Mutating a nanobody against a jacalin-type lectin

A tyrosine in one of the target's loops meets the framework of this nanobody, offering both a ring to lean on and a backbone for hydrogen bonds. The target is a jacalin-type lectin domain-containing protein from Centaurea solstitialis. All structures and binding effects here come from computation, not experiment.

Target sequence: MQQHIKVRVPFTAYGIKWDEVGNSEIVQILISYGKSTINSIQFVYAEKYGVRLSKVFGEPSGFNFKPVSFDYPSERLTSVSGKYSSEGCGYPRLTTLTLCTNKRNYGPFGTFEGRTSHDFNYEFGARGFGGFHGSVWNKSICCIGVYFKPVDKLNPVKDEVD

Starting nanobody: QVQLVESGGGLVQPGGSLRLSCAASRSISSFIYMGWYRQAPGKERESVASHFSSGFTEYADSVKGRFTISRDNAKNTVYLQMNSLKPEDTAVYYCTTLGRSDPEESWGQGTQVTVSS

Residues are numbered sequentially along each chain, not by an antibody scheme. The tyrosine is target Y49, and binder S47, A60 and D61 gather around it. The binder's CDR1 lies against target V27, Q28, G50 and V51, CDR2 reaches target Y72 and P73, and CDR3 crosses the target strands bearing Q28, V44 and L53. Each step mutates the incumbent, the best binder so far.

Step 1. What does E105L, in CDR3, do?

Prediction: The design ranks higher and becomes the incumbent. The glutamate lay against target L53, whereas leucine rests on target V51, and binder L98 takes up L53. A nonpolar side chain probably suits this greasy strand surface better than a charged one, even though binder S50 and G99 lose hydrogen bonds.

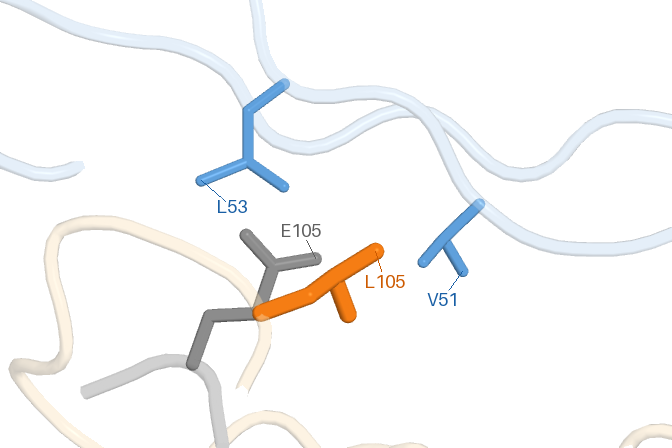
E105L, with the old side chain in gray, the new one in orange, and target V51 and L53 in blue. Dashes in these pictures mark polar contacts in a single prediction; the text follows the consensus of the predictions, so the two can differ.

Step 2. How does Y33N+F52L, spanning CDR1 and CDR2, fare?

Prediction: Predicted affinity falls sharply, and the pair is dropped. Binder Y33 covered target G50 and V51, while F52 sat against target V27, A46, V51 and Y72. The variant cannot be placed reliably. Removing both rings plausibly leaves this patch poorly covered, but neither mutation can be singled out.

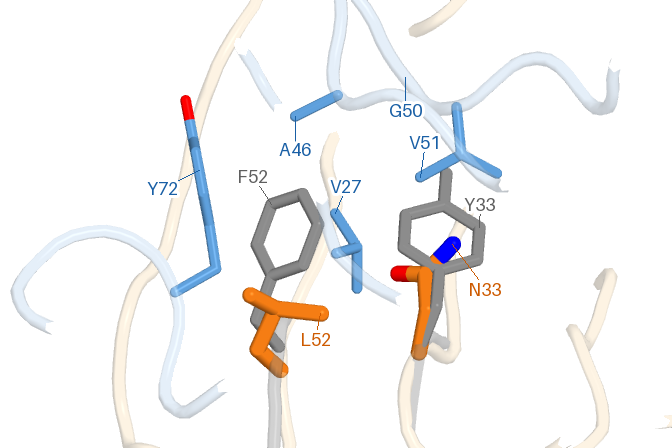
Y33N+F52L laid onto the earlier design's pose, with target V27, A46, G50, V51 and Y72.

Step 3. What follows from F52W?

Prediction: The rank is essentially unchanged, so the incumbent stays. Tryptophan touches the same target residues as phenylalanine: V27, A46, V51 and Y72. The patch seems to accept a larger ring without rewarding it.

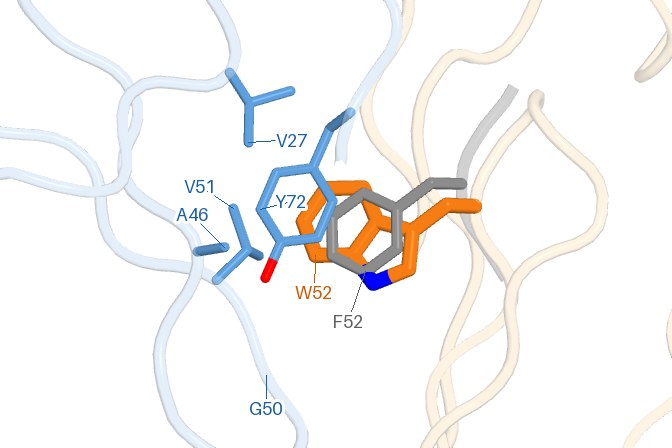
F52W beside target V27, A46, G50, V51 and Y72.

Step 4. Where does E58F, in CDR2, rank?

Prediction: It ranks far lower and is set aside. The glutamate lay along target K48, and no dependable pose shows where phenylalanine goes. A rigid, nonpolar ring may be a poor partner for this polar stretch of loop.

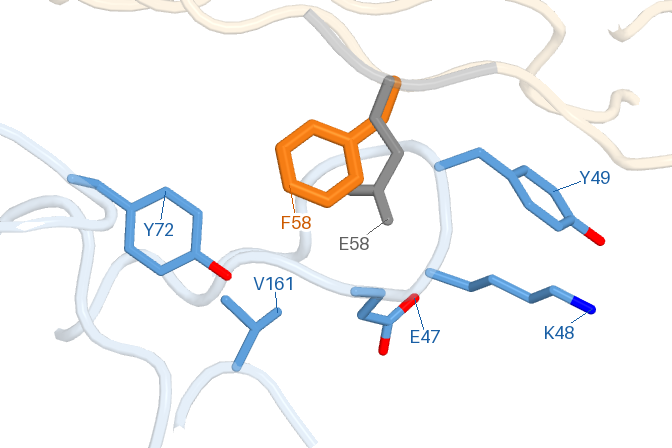
E58F with target E47, K48, Y49 and Y72.

Step 5. What is the effect of S54T+E58K, both in CDR2?

Prediction: The modelled interaction gets stronger, and both mutations carry forward. Threonine keeps serine's contact with target D71 and its hydrogen bond to the Y72 backbone. Lysine still touches target K48 and adds hydrogen bonds to the backbone of target E47 and K48. A flexible amine is well suited to reaching backbone carbonyls, though the gain belongs to the pair.

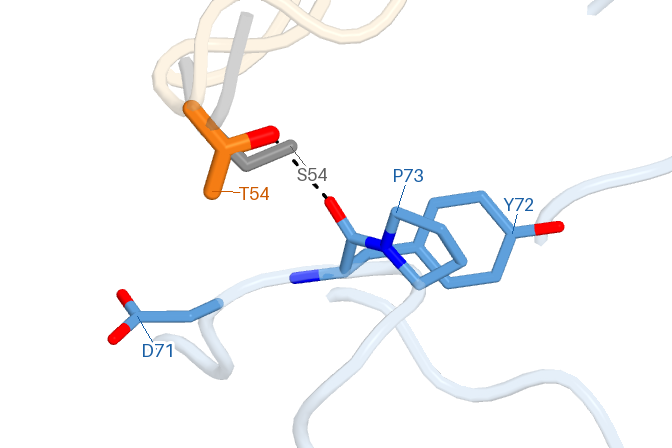
S54T beside target D71, Y72 and P73.

Step 6. How does L98Y, in CDR3, compare?

Prediction: It is far inferior by the score, and leucine stays. Tyrosine retains leucine's contacts with target V44 and L53, and also touches and hydrogen-bonds to target Q28. These contacts do not explain the loss, though the ring may be an awkward fit against the strands.

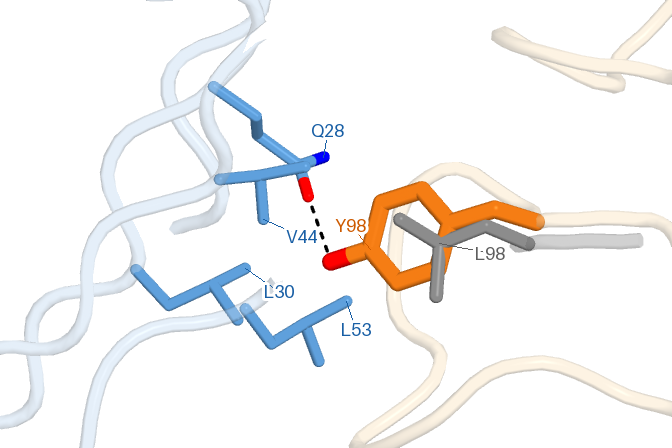
L98Y with target Q28, L30, V44 and L53.

Step 7. What happens with F52I?

Prediction: Predicted affinity is much lower, so the incumbent stands. Its phenylalanine leans on target V27, V51 and Y72, while the isoleucine variant has no trustworthy placement. Hydrophobicity alone appears insufficient here, and the patch probably needs the broad face of an aromatic ring.

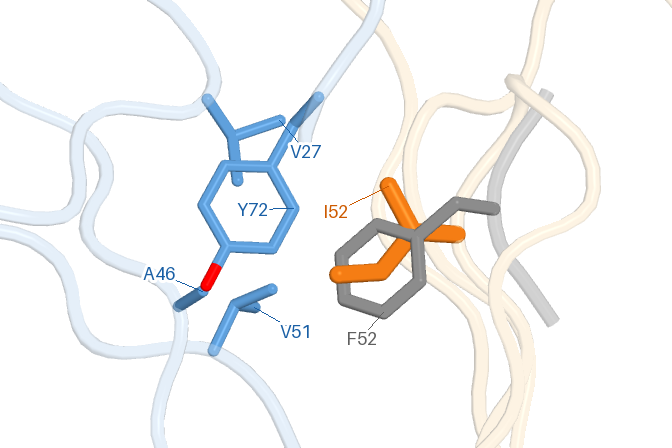
F52I with target V27, A46, V51 and Y72.

Step 8. What comes of F52W+P103G, in CDR2 and CDR3?

Prediction: Predicted affinity rises, giving a new incumbent. Tryptophan holds target V27, V51 and Y72 and reaches A46, which phenylalanine had ceased to touch. Proline's backbone hydrogen bond to target Q42 disappears, and glycine only grazes target Q28, L30 and P67. Elsewhere, binder Y37 gains a hydrogen bond to the target V51 backbone, while binder K58 loses its bond to target E47.

F52W alone made no clear difference on an earlier incumbent, so a more flexible CDR3 may contribute. P103G is not tested separately, however, and the mutations could depend on each other.

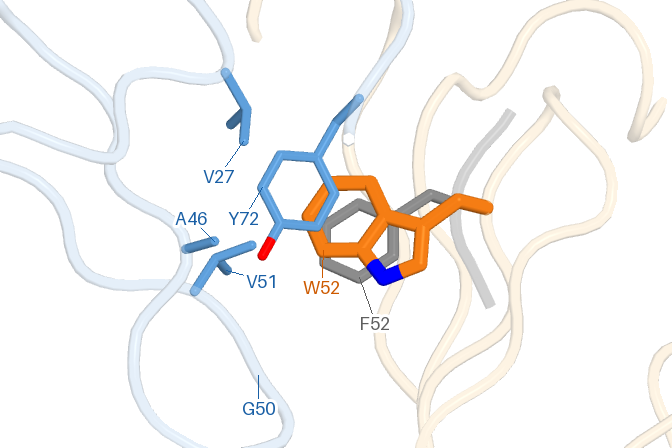
F52W among target V27, A46, G50, V51 and Y72.

Step 9. How does CDR2 respond to T54V+F56W?

Prediction: The modelled interaction gets much weaker, and neither mutation is kept. Valine resembles threonine in shape but lacks the hydroxyl, and it loses the hydrogen bond to the target Y72 backbone and most contact with D71. Tryptophan rests on target Y72 and P73 as phenylalanine did. The missing bond is a plausible cause, but the larger ring could also matter.

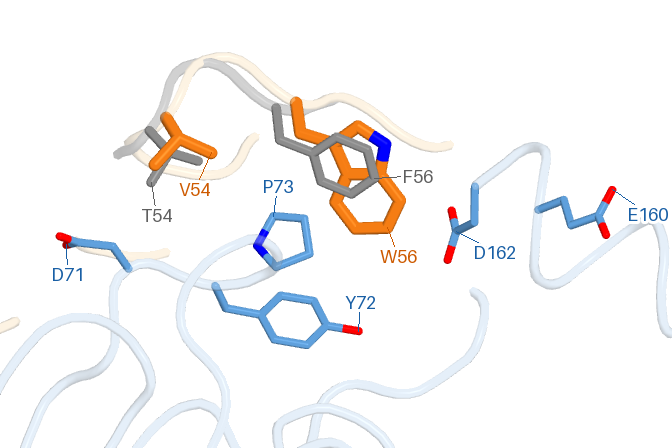
T54V+F56W with target D71, Y72, P73, E160 and D162.

Step 10. What does Y33W+S50K do?

Prediction: This pair ranks far lower and is discarded. Binder Y33 lay over target G50 and V51, and binder S50 hydrogen-bonded to the target Y49 backbone. No reliable pose emerges for the variant. Both replacements are larger, so crowding against this turn of the target is a possible reason.

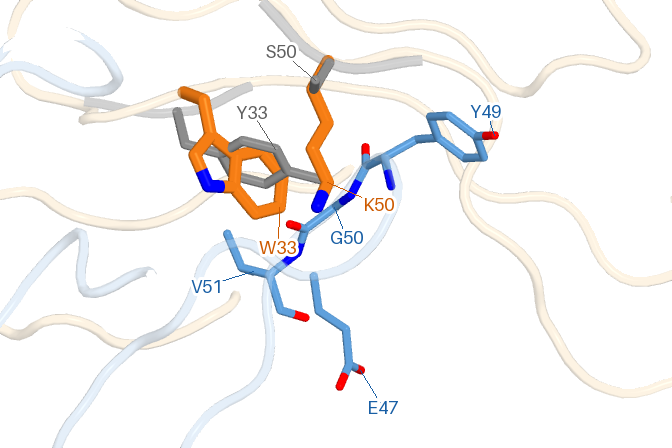
Y33W+S50K laid onto the earlier design's pose, with target E47, Y49, G50 and V51.

Step 11. Where does F56Y+R100P stand?

Prediction: It is about level by the score, and the incumbent remains. Tyrosine keeps the ring contact with target Y72 and P73. Proline preserves arginine's backbone hydrogen bond to target Q28 but not that to S69. Gains and losses elsewhere may offset each other, and the arginine side chain looks dispensable in this pairing.

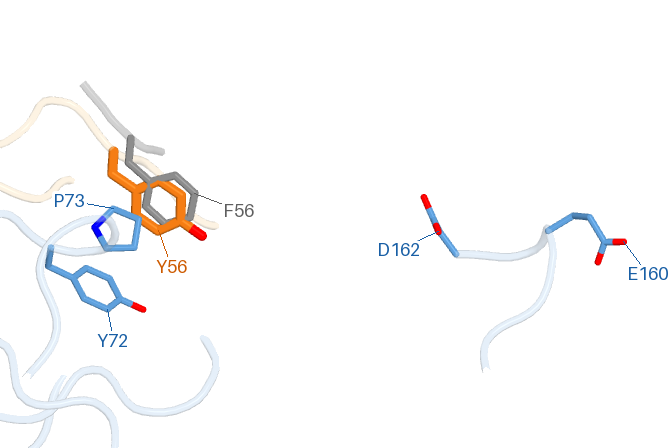
F56Y with target Y72, P73, E160 and D162.

Step 12. What results from L98F+G99M, adjacent in CDR3?

Prediction: Predicted affinity falls steeply, and the pair is left behind. Binder L98 touched target Q28 and V44, and the G99 backbone hydrogen-bonded to Q28. The variant's placement is too uncertain to read contacts from. Added bulk, or the loss of glycine's backbone freedom, could disturb the loop.

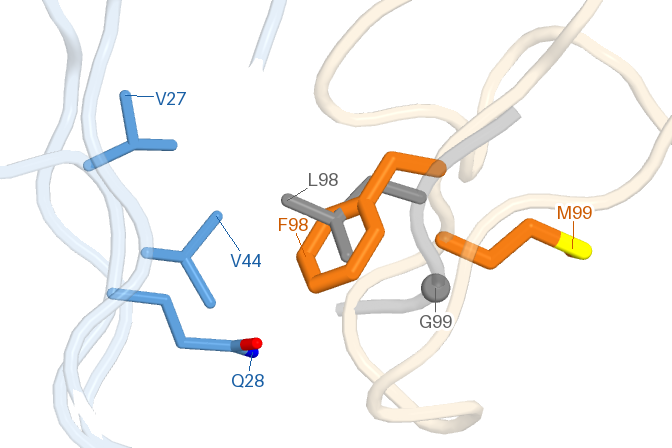
L98F+G99M near target V27, Q28 and V44.

Step 13. What about L98F alone?

Prediction: It too ranks far lower and is not kept. Phenylalanine touches target Q28 and V44, as leucine did, and adds L53. However, binder Y37 loses its hold on target G50 and V51, and binder K58 leaves target Y49. The ring may nudge the nanobody away from contacts elsewhere, and it evidently does harm without G99M.

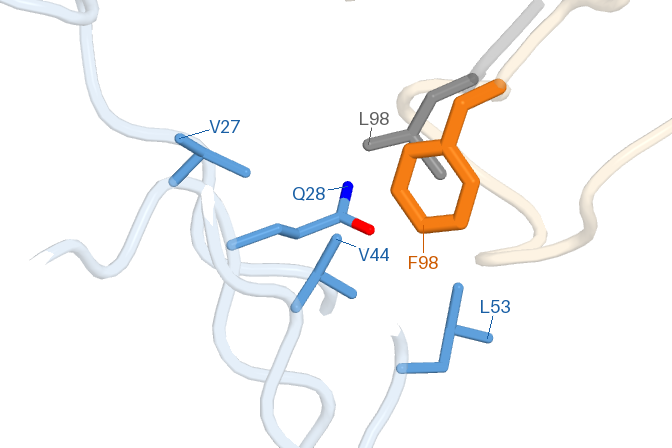
L98F with target V27, Q28, V44 and L53.

Step 14. How does L98M fare?

Prediction: The modelled interaction is much weaker, so L98 remains. Methionine keeps target V44 but trades Q28 for L53, while binder I32 and Y37 lose contact with target S69 and G50, respectively. Since a flexible chain fails along with both rings, the position seems to need leucine's compact, branched shape.

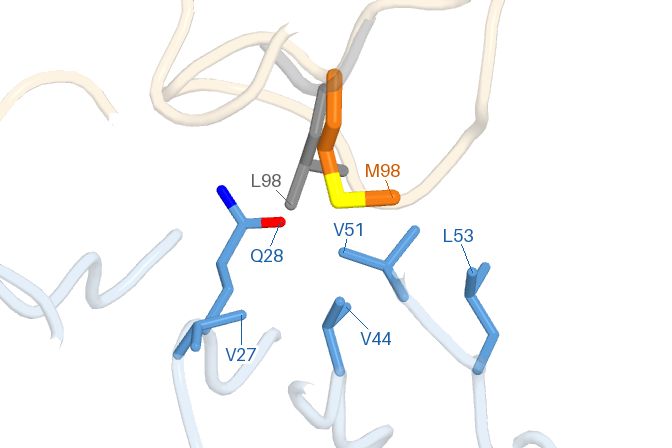
L98M with target V27, Q28, V44, V51 and L53.

Step 15. What is the effect of Y59R, in CDR2?

Prediction: Predicted affinity hardly moves, and the incumbent is retained. Tyrosine and arginine both merely brush target Y49, which probably explains why so large a chemical change matters so little.

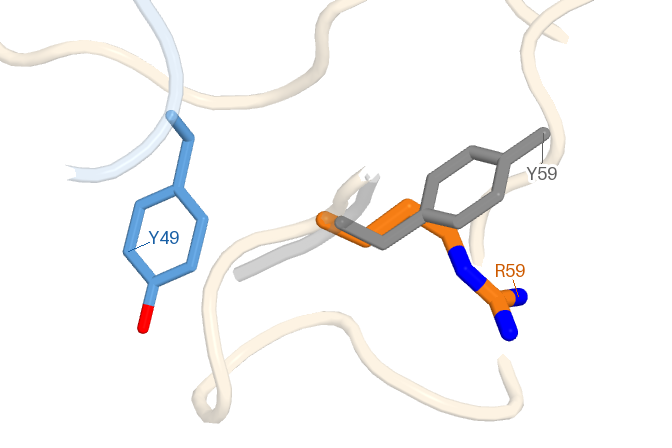
Y59R beside target Y49.

Step 16. How does Y59W+D102M, in CDR2 and CDR3, compare?

Prediction: The variant is inferior by the score and is dropped. Tryptophan, like tyrosine, only skims target Y49. Aspartate lightly touched target F65 and P67, and methionine lightly touches target L30 and F65. Binder Y37 loses contact with target G50, but these small shifts offer no clear explanation.

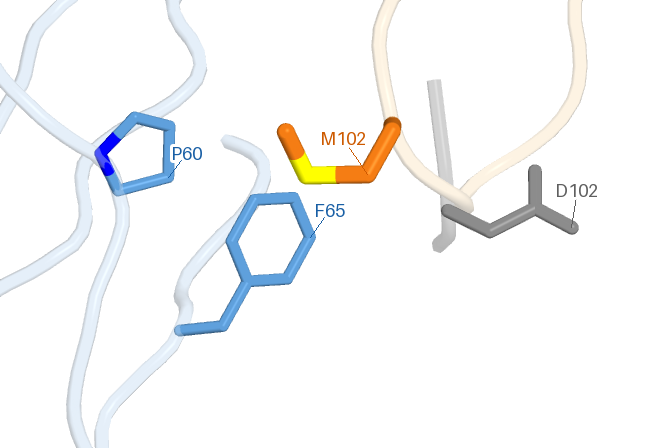
D102M, with the old binder laid onto the new pose, near target P60 and F65.

Step 17. What happens with I32F+T54F, in CDR1 and CDR2?

Prediction: Predicted affinity is far lower, and the incumbent holds. Binder F32 keeps target S69 but exchanges Q28 for V27. Binder F54 still touches target D71 but lacks the hydrogen bond to the Y72 backbone, and binder L105 comes off target V51. The lost hydroxyl echoes step 9, although here too a second mutation clouds the cause.

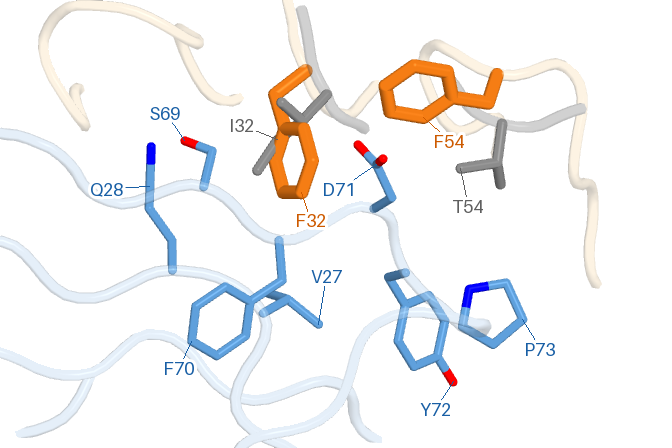
I32F+T54F with target V27, Q28, S69, D71 and Y72.

The best design overall is the incumbent from step 8, carrying F52W+S54T+E58K+P103G+E105L. It ranks far higher than the starting nanobody, and its interface is predicted with confidence.

Final nanobody: QVQLVESGGGLVQPGGSLRLSCAASRSISSFIYMGWYRQAPGKERESVASHWSTGFTKYADSVKGRFTISRDNAKNTVYLQMNSLKPEDTAVYYCTTLGRSDGELSWGQGTQVTVSS

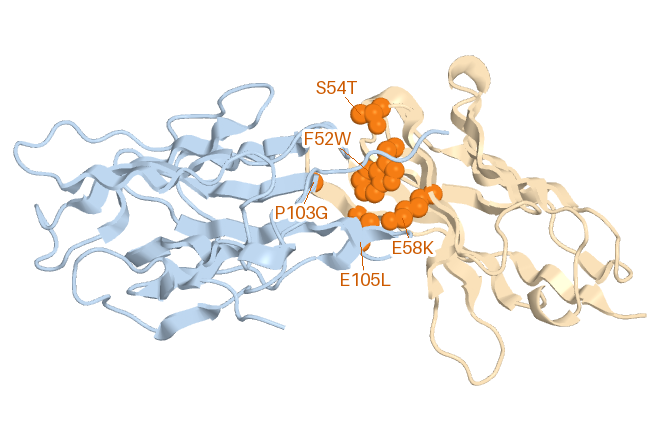
The whole final complex, with the target in pale blue, the binder in pale orange and the side chains that differ from the start as orange spheres.

Against this target, the predictions favor an aromatic ring at binder position 52 over target V27, A46, V51 and Y72, with either phenylalanine or tryptophan serving. They favor leucine at 98 against target Q28 and V44, and leucine over glutamate at 105 beside target V51 and L53. Threonine at 54 and lysine at 58 are favored as a pair, and a small hydroxyl side chain at 54 maintains the bond to the target Y72 backbone. Around these, binder Y33, Y37, S47, S50 and A60 hold the target stretch from Y49 to V51, a ring at binder 56 covers target Y72 and P73, and the CDR3 backbone bonds to target Q28.

The predictions disfavor isoleucine at binder 52, phenylalanine at 58, and tyrosine, phenylalanine or methionine at 98. On the weaker evidence of paired mutations, they also discourage replacing Y33, removing the hydroxyl at 54, and adding bulk at 32, 50 or 99.